# Reading an antibody interface on a PRC-barrel protein

The target is a PRC-barrel domain-containing protein from Euzebya, possibly just one domain of it.

Target sequence: MSAITERTDIARIIQTRPEQLKDFTVKAIDGEAGHVSGHQDEVDDRHLVVHAGGRFFGKDLVIEVDAIDRVDPENQEIHVDRIVDWVKSSPRLGA

The binder is an antibody Fv, numbered sequentially along each chain.

Starting design: VH: EVQLQQSGAELVKPGASVKLSCTASGFNFTSGDIHWVKQRPEQGLEWIGRIDPSNGATKYDPKFQGKATITADTSSNSAYLQLSSLTSEDTAVYYCSRFDTRTAKAYWGQGTLVTVSA VL: DIQMTQSPSSLSASLGGKVTITCKASQDIDLDVAWYQHKPGKGPRLLIHYADELQPGIPSRFSGSGSGRDYSFSISNLEPEDIATYYCLQDHDLVTFGGGTKLEIK

Predicted structure:
Amino acid sequence: MSAITERTDIARIIQTRPEQLKDFTVKAIDGEAGHVSGHQDEVDDRHLVVHAGGRFFGKDLVIEVDAIDRVDPENQEIHVDRIVDWVKSSPRLGA
Amino acid sequence: EVQLQQSGAELVKPGASVKLSCTASGFNFTSGDIHWVKQRPEQGLEWIGRIDPSNGATKYDPKFQGKATITADTSSNSAYLQLSSLTSEDTAVYYCSRFDTRTAKAYWGQGTLVTVSA
Amino acid sequence: DIQMTQSPSSLSASLGGKVTITCKASQDIDLDVAWYQHKPGKGPRLLIHYADELQPGIPSRFSGSGSGRDYSFSISNLEPEDIATYYCLQDHDLVTFGGGTKLEIK
Repeated sequence: MSAITERTDIARIIQTRPEQLKDFTVKAIDGEAGHVSGHQDEVDDRHLVVHAGGRFFGKDLVIEVDAIDRVDPENQEIHVDRIVDWVKSSPRLGA
Repeated sequence: EVQLQQSGAELVKPGASVKLSCTASGFNFTSGDIHWVKQRPEQGLEWIGRIDPSNGATKYDPKFQGKATITADTSSNSAYLQLSSLTSEDTAVYYCSRFDTRTAKAYWGQGTLVTVSA
Repeated sequence: DIQMTQSPSSLSASLGGKVTITCKASQDIDLDVAWYQHKPGKGPRLLIHYADELQPGIPSRFSGSGSGRDYSFSISNLEPEDIATYYCLQDHDLVTFGGGTKLEIK
């Protein structure tokens, strides 16, 4: 299964099948930034919820779908064209 | 209000099994993990494992593989910790816990004392 | 698994003073550290998560800092109710705990 790189296809998978992305690794330009959270139902289809930090006491952050440049279902990865620090500085879910 | 209510104290024989419960109220049971931790007297905590109640997926510390079994029942908003083949090393207070990533609040059950009389 | 080396194992400090406790991880844990308070007869009380983020309701005299493998926890303006044992934990890979620091106030 090939990676999804087209903007309209990325937006469509977020809009229609967000639960299938749960726990995908979120890869930034300079490393791993977190994992897709199970709280996608708490945001609209223009946003992705990223769980940053550890599984027990980490935090859920909200990033714009526009930051995603690739979805790789085979490796369970979402790639963003931002650095890790940008992702980790994003607003907390519910903030 | 959000609560994790644990089952009462247990006095059990070596070699037996025990099943502890942790019942959630005041939040969406399937929206986050339930963790189990062990506290022996005069010691800090040990992490036993966790369960994702939305799909039943579990993860254990290797030291508890085969000792502990974590399950969840969404119809009763409850998670369970079963401990098998009990020894004196299993005498401890057992806590369930949940972290709400939206509010940044940690919730702990009141603890369940298990005493293995040998 | 990841080891957390906590120091010191005990502290004695004066009311109104400041103490600092450290934890060193055996590998980079990328801010995946929390600090909790334990008092006899009471359940654990989480104070800080994600290295420096205070739990709701915890006074700002508690603080955390650090990065990589090296993390610190401080209590300023010590009060009698701060007598407790304090622990770090990492949740980067599984969950492991530091050995604890017993705090006494003289």

The site centres on the target loop G53 to G58, which presents R55 and two aromatic rings, F56 and F57. Around it lie K22, H39, helical E42 and K88, strand residues K59 and D60, and the tail from R92 to A95. Binder residues always carry a VH or VL label; the rest belong to the target.

All structures and binding outcomes here are computed from modelled interfaces, not measured. Each round modifies the current lead, initially the starting design.

## Round 1: VH R to Y at position 50 and T to S at 101; VL H to I at 49

These swaps probably make little difference to binding, so the lead stays. VH Y50 still lies against R55 but no longer brings a like charge close. VH S101 keeps the hydrogen bond to D60, while VL I49 touches F57 without histidine's bond to its backbone. Gains and losses may cancel.

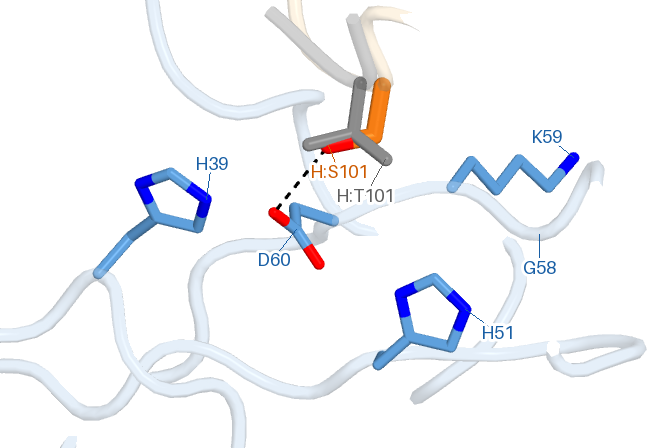
VH T to S at position 101 near H39, K59 and D60, with the old side chain gray, the new one orange and target residues blue. The close-ups each come from a single predicted structure, whose polar contacts are dashed; the text follows the consensus of the predictions, so the two can differ.

## Round 2: VH T to R at position 101 and R to N at 102; VL D to W at 91

If these swaps go ahead, the current lead is predicted to remain by far the better binder. No reliable pose emerges. In the lead, VL D91 hydrogen-bonds to the backbone of R55, F56 and F57, where tryptophan may be too bulky. The VH swaps also remove side chains that bond to D60 and E42, so the cause is uncertain.

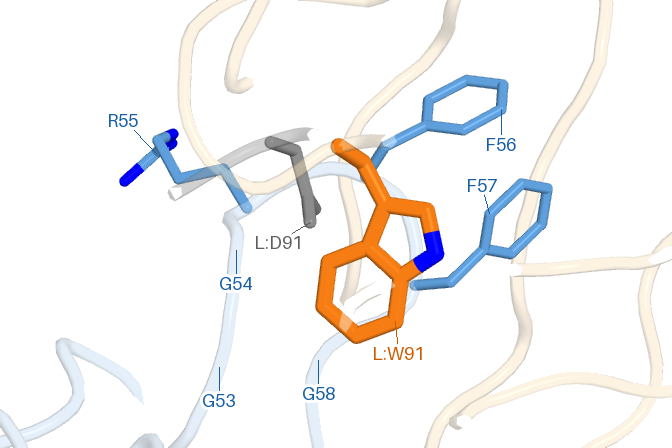
VL D to W at position 91 beside the G53 to G58 loop.

## Round 3: VH F to E at position 99 and R to S at 102; VL D to P at 32

Under this variant, interaction with the target is expected to be strongly disfavoured, and the complex cannot be modelled convincingly. VH E99 puts a charge where a ring meets F57, and VH S102 cannot form the salt bridge to E42. VL P32 lacks the groups aspartate could use to bond to G54's backbone. Any of these could contribute.

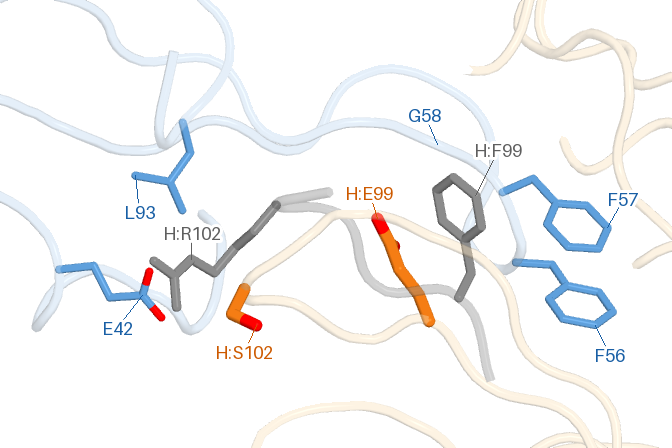
VH F to E at position 99 and R to S at 102, overlaid on the earlier pose near E42, F56 and F57.

## Round 4: VH S to V at position 31; VL D to Y at 30

With these swaps, the binder is predicted to grip the target better, and both carry forward. VH V31 only grazes H39, losing a backbone hydrogen bond, and VL Y30 trades the K88 salt bridge for contact with E32. Elsewhere, VH W47 reaches F56, VH F99 reaches G58, and VH T101 gains a backbone bond to D60. The benefit may come from this resettling.

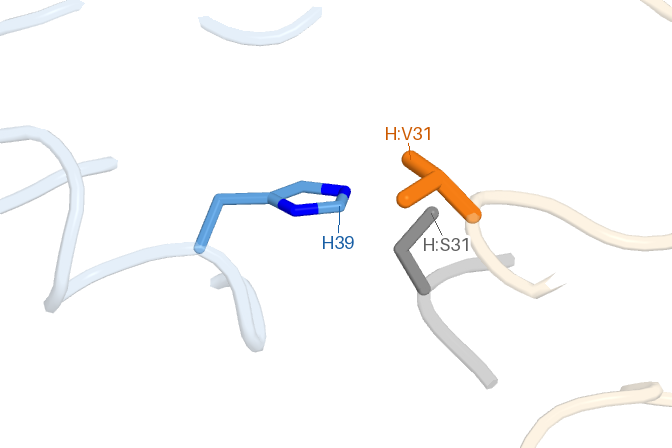
VH S to V at position 31 beside H39.

## Round 5: VH V to I at position 31 and A to W at 104

If the binder undergoes these swaps, its complex is expected to form less readily, so the lead stays. VH I31 now rests against H39. VH W104 lies across K59, L61 and R92, whereas alanine only brushes R92. The added contacts do not explain the decline.

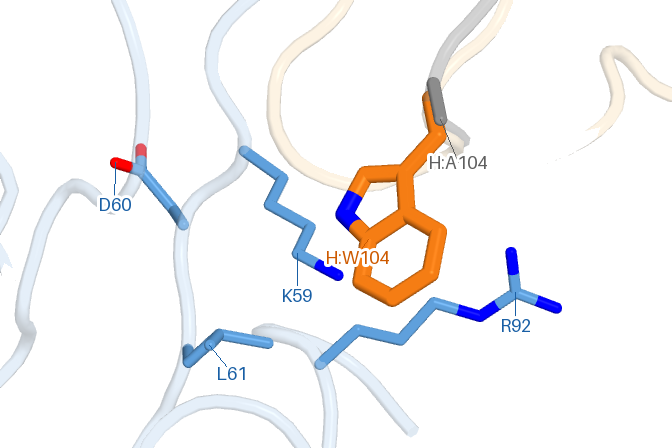
VH A to W at position 104 near K59, L61 and R92.

## Round 6: VH T to S at position 101; VL V to L at 33 and H to L at 49

If the binder takes on these swaps, its engagement will likely be impaired. VH S101 keeps one kind of hydrogen bond to D60 but loses the backbone pairing, and VL L49 loses the bond to F57's backbone. VL position 33 has no consistent target contact either way. The salt bridge from VH D33 to R55 also disappears, and new bonds to H39, F57 and K88 apparently fail to compensate.

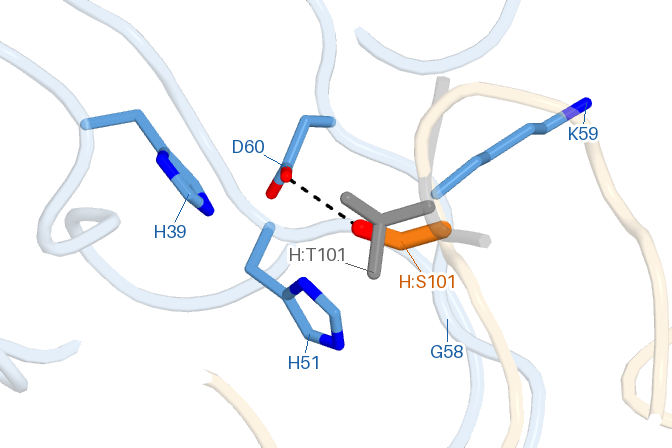
VH T to S at position 101 near H39, K59 and D60.

## Round 7: VH F to W at position 99; VL H to F at 92

This pair probably impairs binding severely. VH W99 still touches F56 and F57 and adds a hydrogen bond to G58's backbone, while VL F92 stays peripheral, like the histidine. However, VL D91 loses its backbone bond to R55 and VL D32 its packing against G54. The larger ring may displace the central loop.

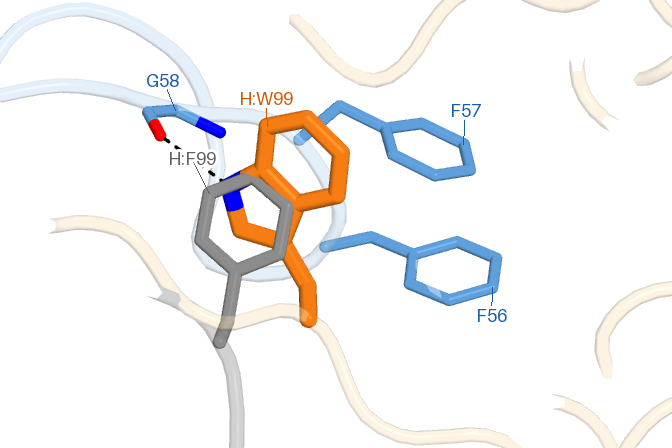
VH F to W at position 99 beside F56, F57 and G58.

## Round 8: VH V to I at position 31 and A to W at 104; VL Y to D at 30

If these swaps go ahead, the current lead is predicted to be outperformed, and all three carry forward. VH I31 spreads over G38 and H39. VH W104, replacing a barely engaged alanine, lies against R92 and A95 and hydrogen-bonds to L93's backbone. VL D30 gives up contact with E32 and restores the K88 salt bridge.

This design differs from the round 5 variant only at VL position 30, so aspartate is favoured over tyrosine in this background. Its salt bridge may support a pose in which tryptophan can settle along the tail.

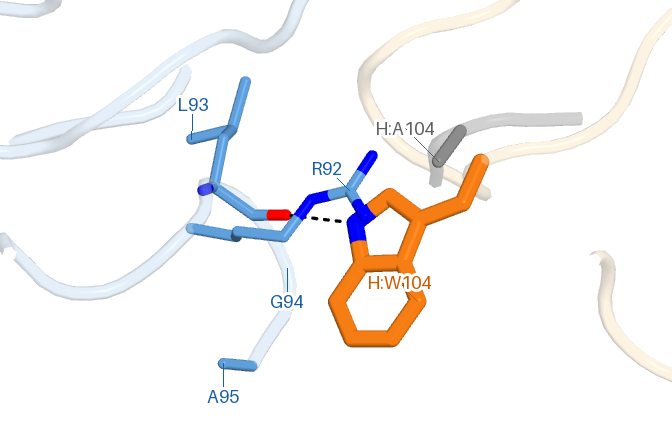
VH A to W at position 104 beside R92 to A95, with the old binder overlaid on the new pose.

## Round 9: VH S to Q at position 54; VL E to W at 53

Under this variant, interaction is predicted to be heavily disfavoured. VH Q54 hydrogen-bonds to K22, which serine hardly reaches. VL W53 still touches K59 and R92 but cannot form glutamate's salt bridges to them, and VL H49 loses its bond to R92. This basic patch seems to need a countercharge.

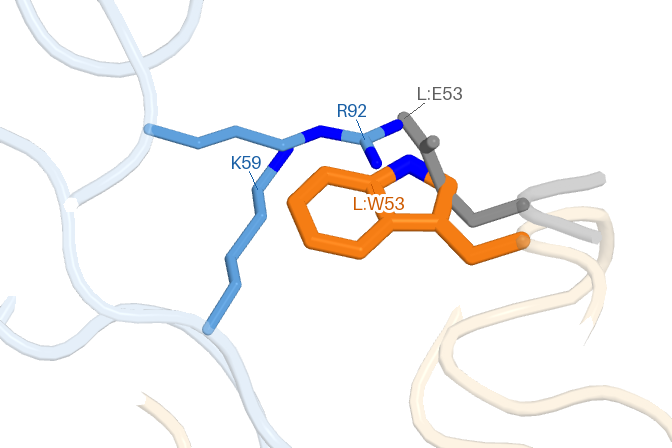
VL E to W at position 53 near K59 and R92.

## Round 10: VH A to L at position 106; VL V to L at 33 and H to L at 49

With these swaps, the modelled binder grips the target much worse. VH L106 presses against F56 and F57, where alanine only skims F57. VL L49 touches F57 but loses the hydrogen bonds to its backbone and to R92, while VL L33 stays off the target. VH D33 and VH R50 lose their packing against R55, hinting that extra bulk shifts the loop.

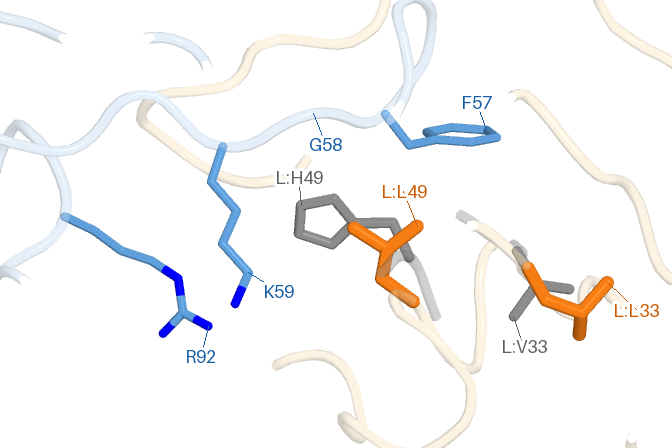
VL H to L at position 49 and V to L at 33, shown with F57, K59 and R92.

## Round 11: VH T to S at position 101; VL D to E at 32

If the binder undergoes these swaps, its complex is expected to form far less readily. VH S101 still bonds to D60 but loses packing there and the bond to H39. The longer VL E32 keeps the bond to G54's backbone. Packing on R55 and the bond from VH W104 to L93 are lost, suggesting that even conservative swaps can disturb distant contacts.

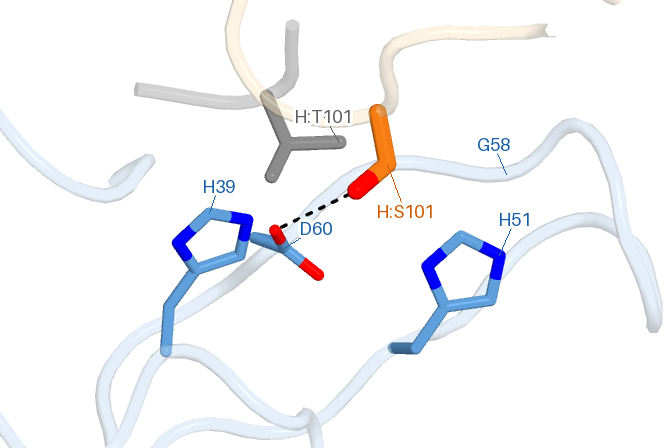
VH T to S at position 101 near H39 and D60.

## Round 12: VH T to S at position 101; VL V to L at 33

If the binder takes on these swaps, its engagement will likely suffer. VH S101 loses H39 and leans on K59 and D60, while VL L33 again has no stable target contact. VH W104 lets go of L93 and A95. Threonine's methyl may help position CDR-H3 in this lead, although serine is tolerated in the round 1 combination.

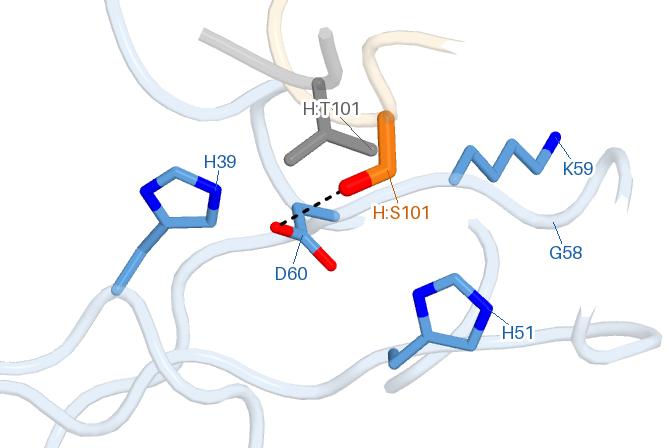
VH T to S at position 101 with H39, K59 and D60.

## Round 13: VH S to D at position 54 and F to R at 99

These swaps probably weaken binding greatly. VH D54 turns a faint contact with K22 into a salt bridge. VH R99 still touches F57 and bonds to the backbone of F57 and G58. Placing a charge where phenylalanine meets a hydrophobic ring plausibly costs more than these bonds return.

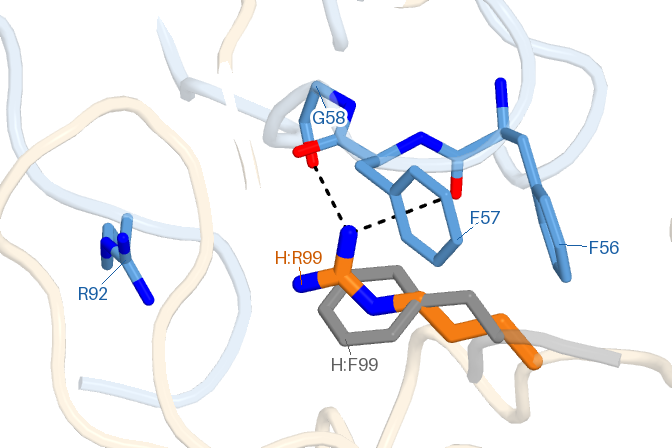
VH F to R at position 99 near F56, F57, G58 and R92.

## Round 14: VL D to E at position 32 and V to L at 33

If this pair goes ahead, the current lead is expected to remain the better binder. VL E32 reaches K88 for a salt bridge but gives up the bond to G54's backbone, and VL L33 still makes no lasting contact. Across the interface, VH D33 loses its salt bridge to R55. A peripheral gain seems to come at the centre's expense.

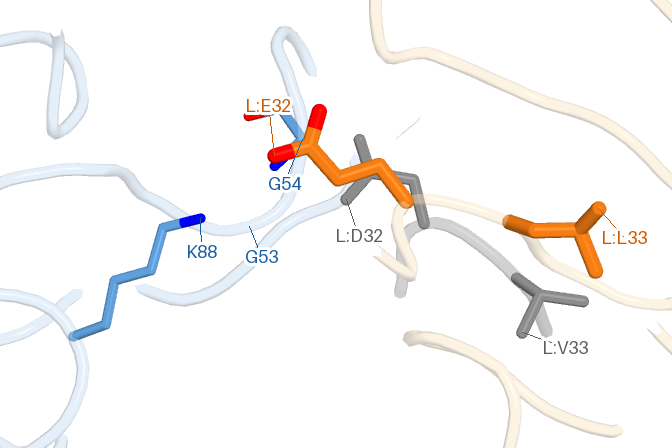
VL D to E at position 32 and V to L at 33, shown with G53, G54 and K88.

## Round 15: VH N to T at position 28, I to S at 31 and R to K at 102

Under this variant, interaction is predicted to be disfavoured. VH position 28 stays clear of the target. VH S31 exchanges packing against G38 and H39 for a backbone bond to H39, and VH K102 forms a salt bridge with E42 but leaves H39. Reduced packing around H39 is a plausible cause.

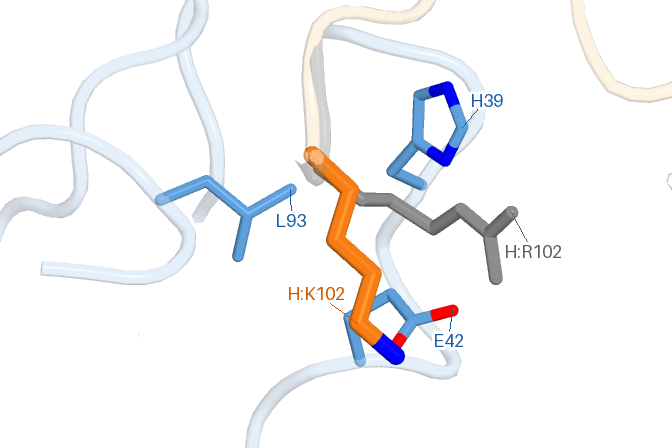
VH R to K at position 102 near H39, E42 and L93.

## Round 16: VH H to N at position 35 and R to P at 102

With these swaps, the binder is predicted to grip better, and both carry forward. The smaller VH N35 keeps histidine's contact with F56. VH P102 retains arginine's contacts with H39 and E42 and adds L93, while VL D32 regains packing against G54. Proline may stiffen CDR-H3 in a useful shape, but the two swaps cannot be credited separately.

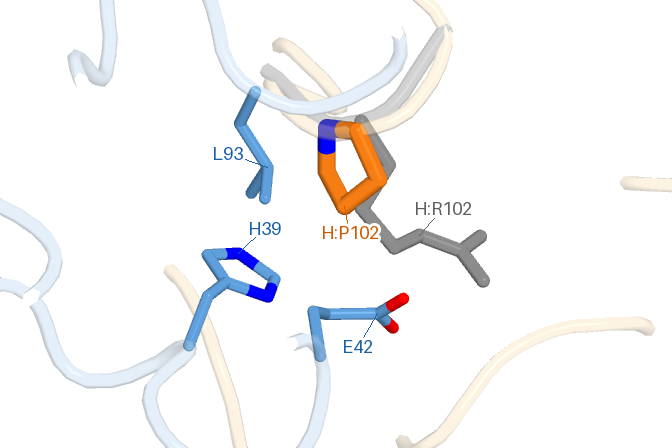
VH R to P at position 102 with H39, E42 and L93.

## Round 17: VH R to G at position 98 and F to D at 99

If the binder undergoes these swaps, its complex is expected to form much less readily, and no dependable pose is found. VH R98 scarcely touches H39, but glycine could loosen the base of CDR-H3. VH D99 replaces the ring against F57 with a short charged group, a poor match for a hydrophobic partner.

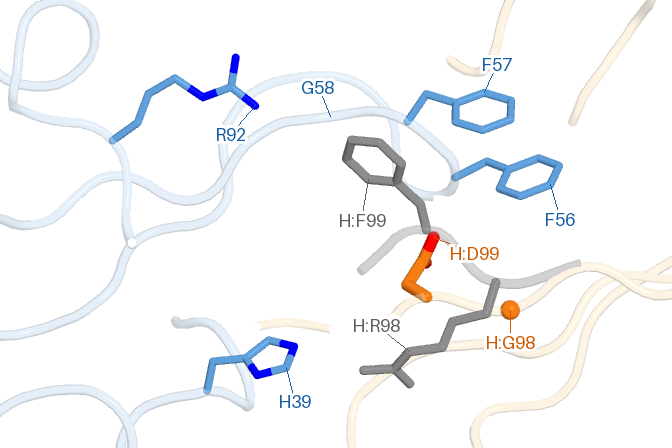
VH R to G at position 98 and F to D at 99, overlaid on the earlier pose near H39, F56 and F57.

## Round 18: VH N to S at position 35 and S to E at 97; VL D to M at 30

If the binder takes on these swaps, its engagement will likely be badly impaired. The pose is too uncertain to read contacts from. VH N35 and VH S97 both touch F56 in the lead, so the swaps may open a gap and bury a charge beside that ring. VL M30 also cannot form the K88 salt bridge.

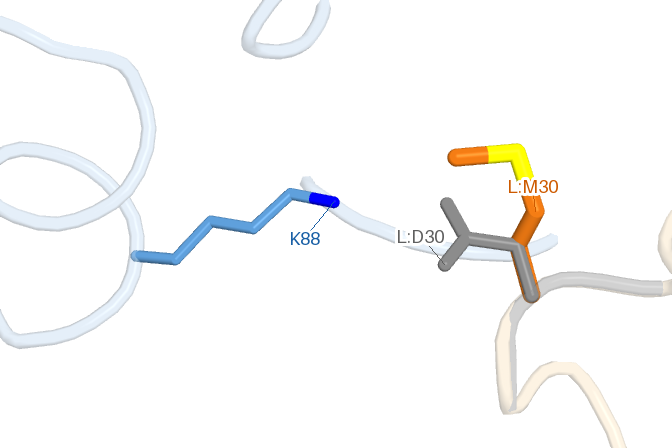
VL D to M at position 30, overlaid on the earlier pose near K88.

## The final design

The best design comes from round 16 and is predicted to bind far better than the start, with a confidently modelled interface. Its net swaps are all in VH: S to I at position 31, H to N at 35, R to P at 102 and A to W at 104.

Final design: VH: EVQLQQSGAELVKPGASVKLSCTASGFNFTIGDINWVKQRPEQGLEWIGRIDPSNGATKYDPKFQGKATITADTSSNSAYLQLSSLTSEDTAVYYCSRFDTPTWKAYWGQGTLVTVSA VL: DIQMTQSPSSLSASLGGKVTITCKASQDIDLDVAWYQHKPGKGPRLLIHYADELQPGIPSRFSGSGSGRDYSFSISNLEPEDIATYYCLQDHDLVTFGGGTKLEIK

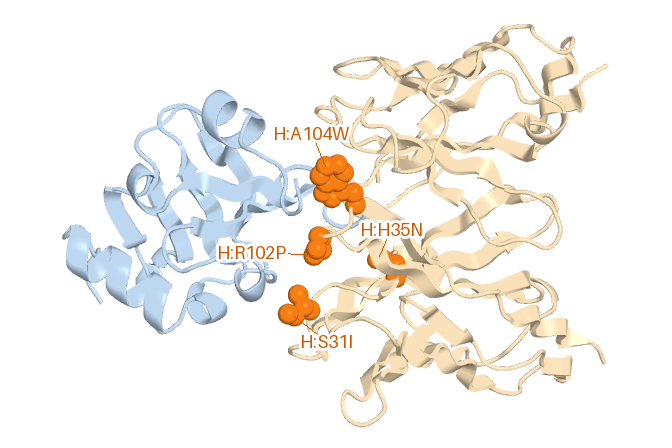
The final complex, with the target pale blue, the binder pale orange and side chains that differ from the start as orange spheres.

## What this target wants from a binder

The predictions favour a snug, largely uncharged pocket for the two rings. VH N35, VH W47, VH S97 and VL V95 surround F56, while VH F99, VL A34, VL L46 and VL L89 meet F57. VL D91, VL D32 and VL H49 supply hydrogen bonds to that loop's backbone.

Around the pocket, they favour acids facing the target's basic residues: VH D33 and VH D52 for R55, VH D52 also for K22, VL E53 for K59 and R92, and VL D30 for K88. At the rim, they favour hydrophobic packing from VH I31 and VH P102 around H39 and VH W104 along the tail, with VH T101 bonding to H39 and D60.

The predictions argue against charge or extra bulk in the pocket, and against lengthening VL D32 or VL V33. Every variant replacing VH F99 is predicted to bind far worse, though each carries other swaps too. An added contact is favoured only when it suits the whole pose, so check what each swap disturbs elsewhere.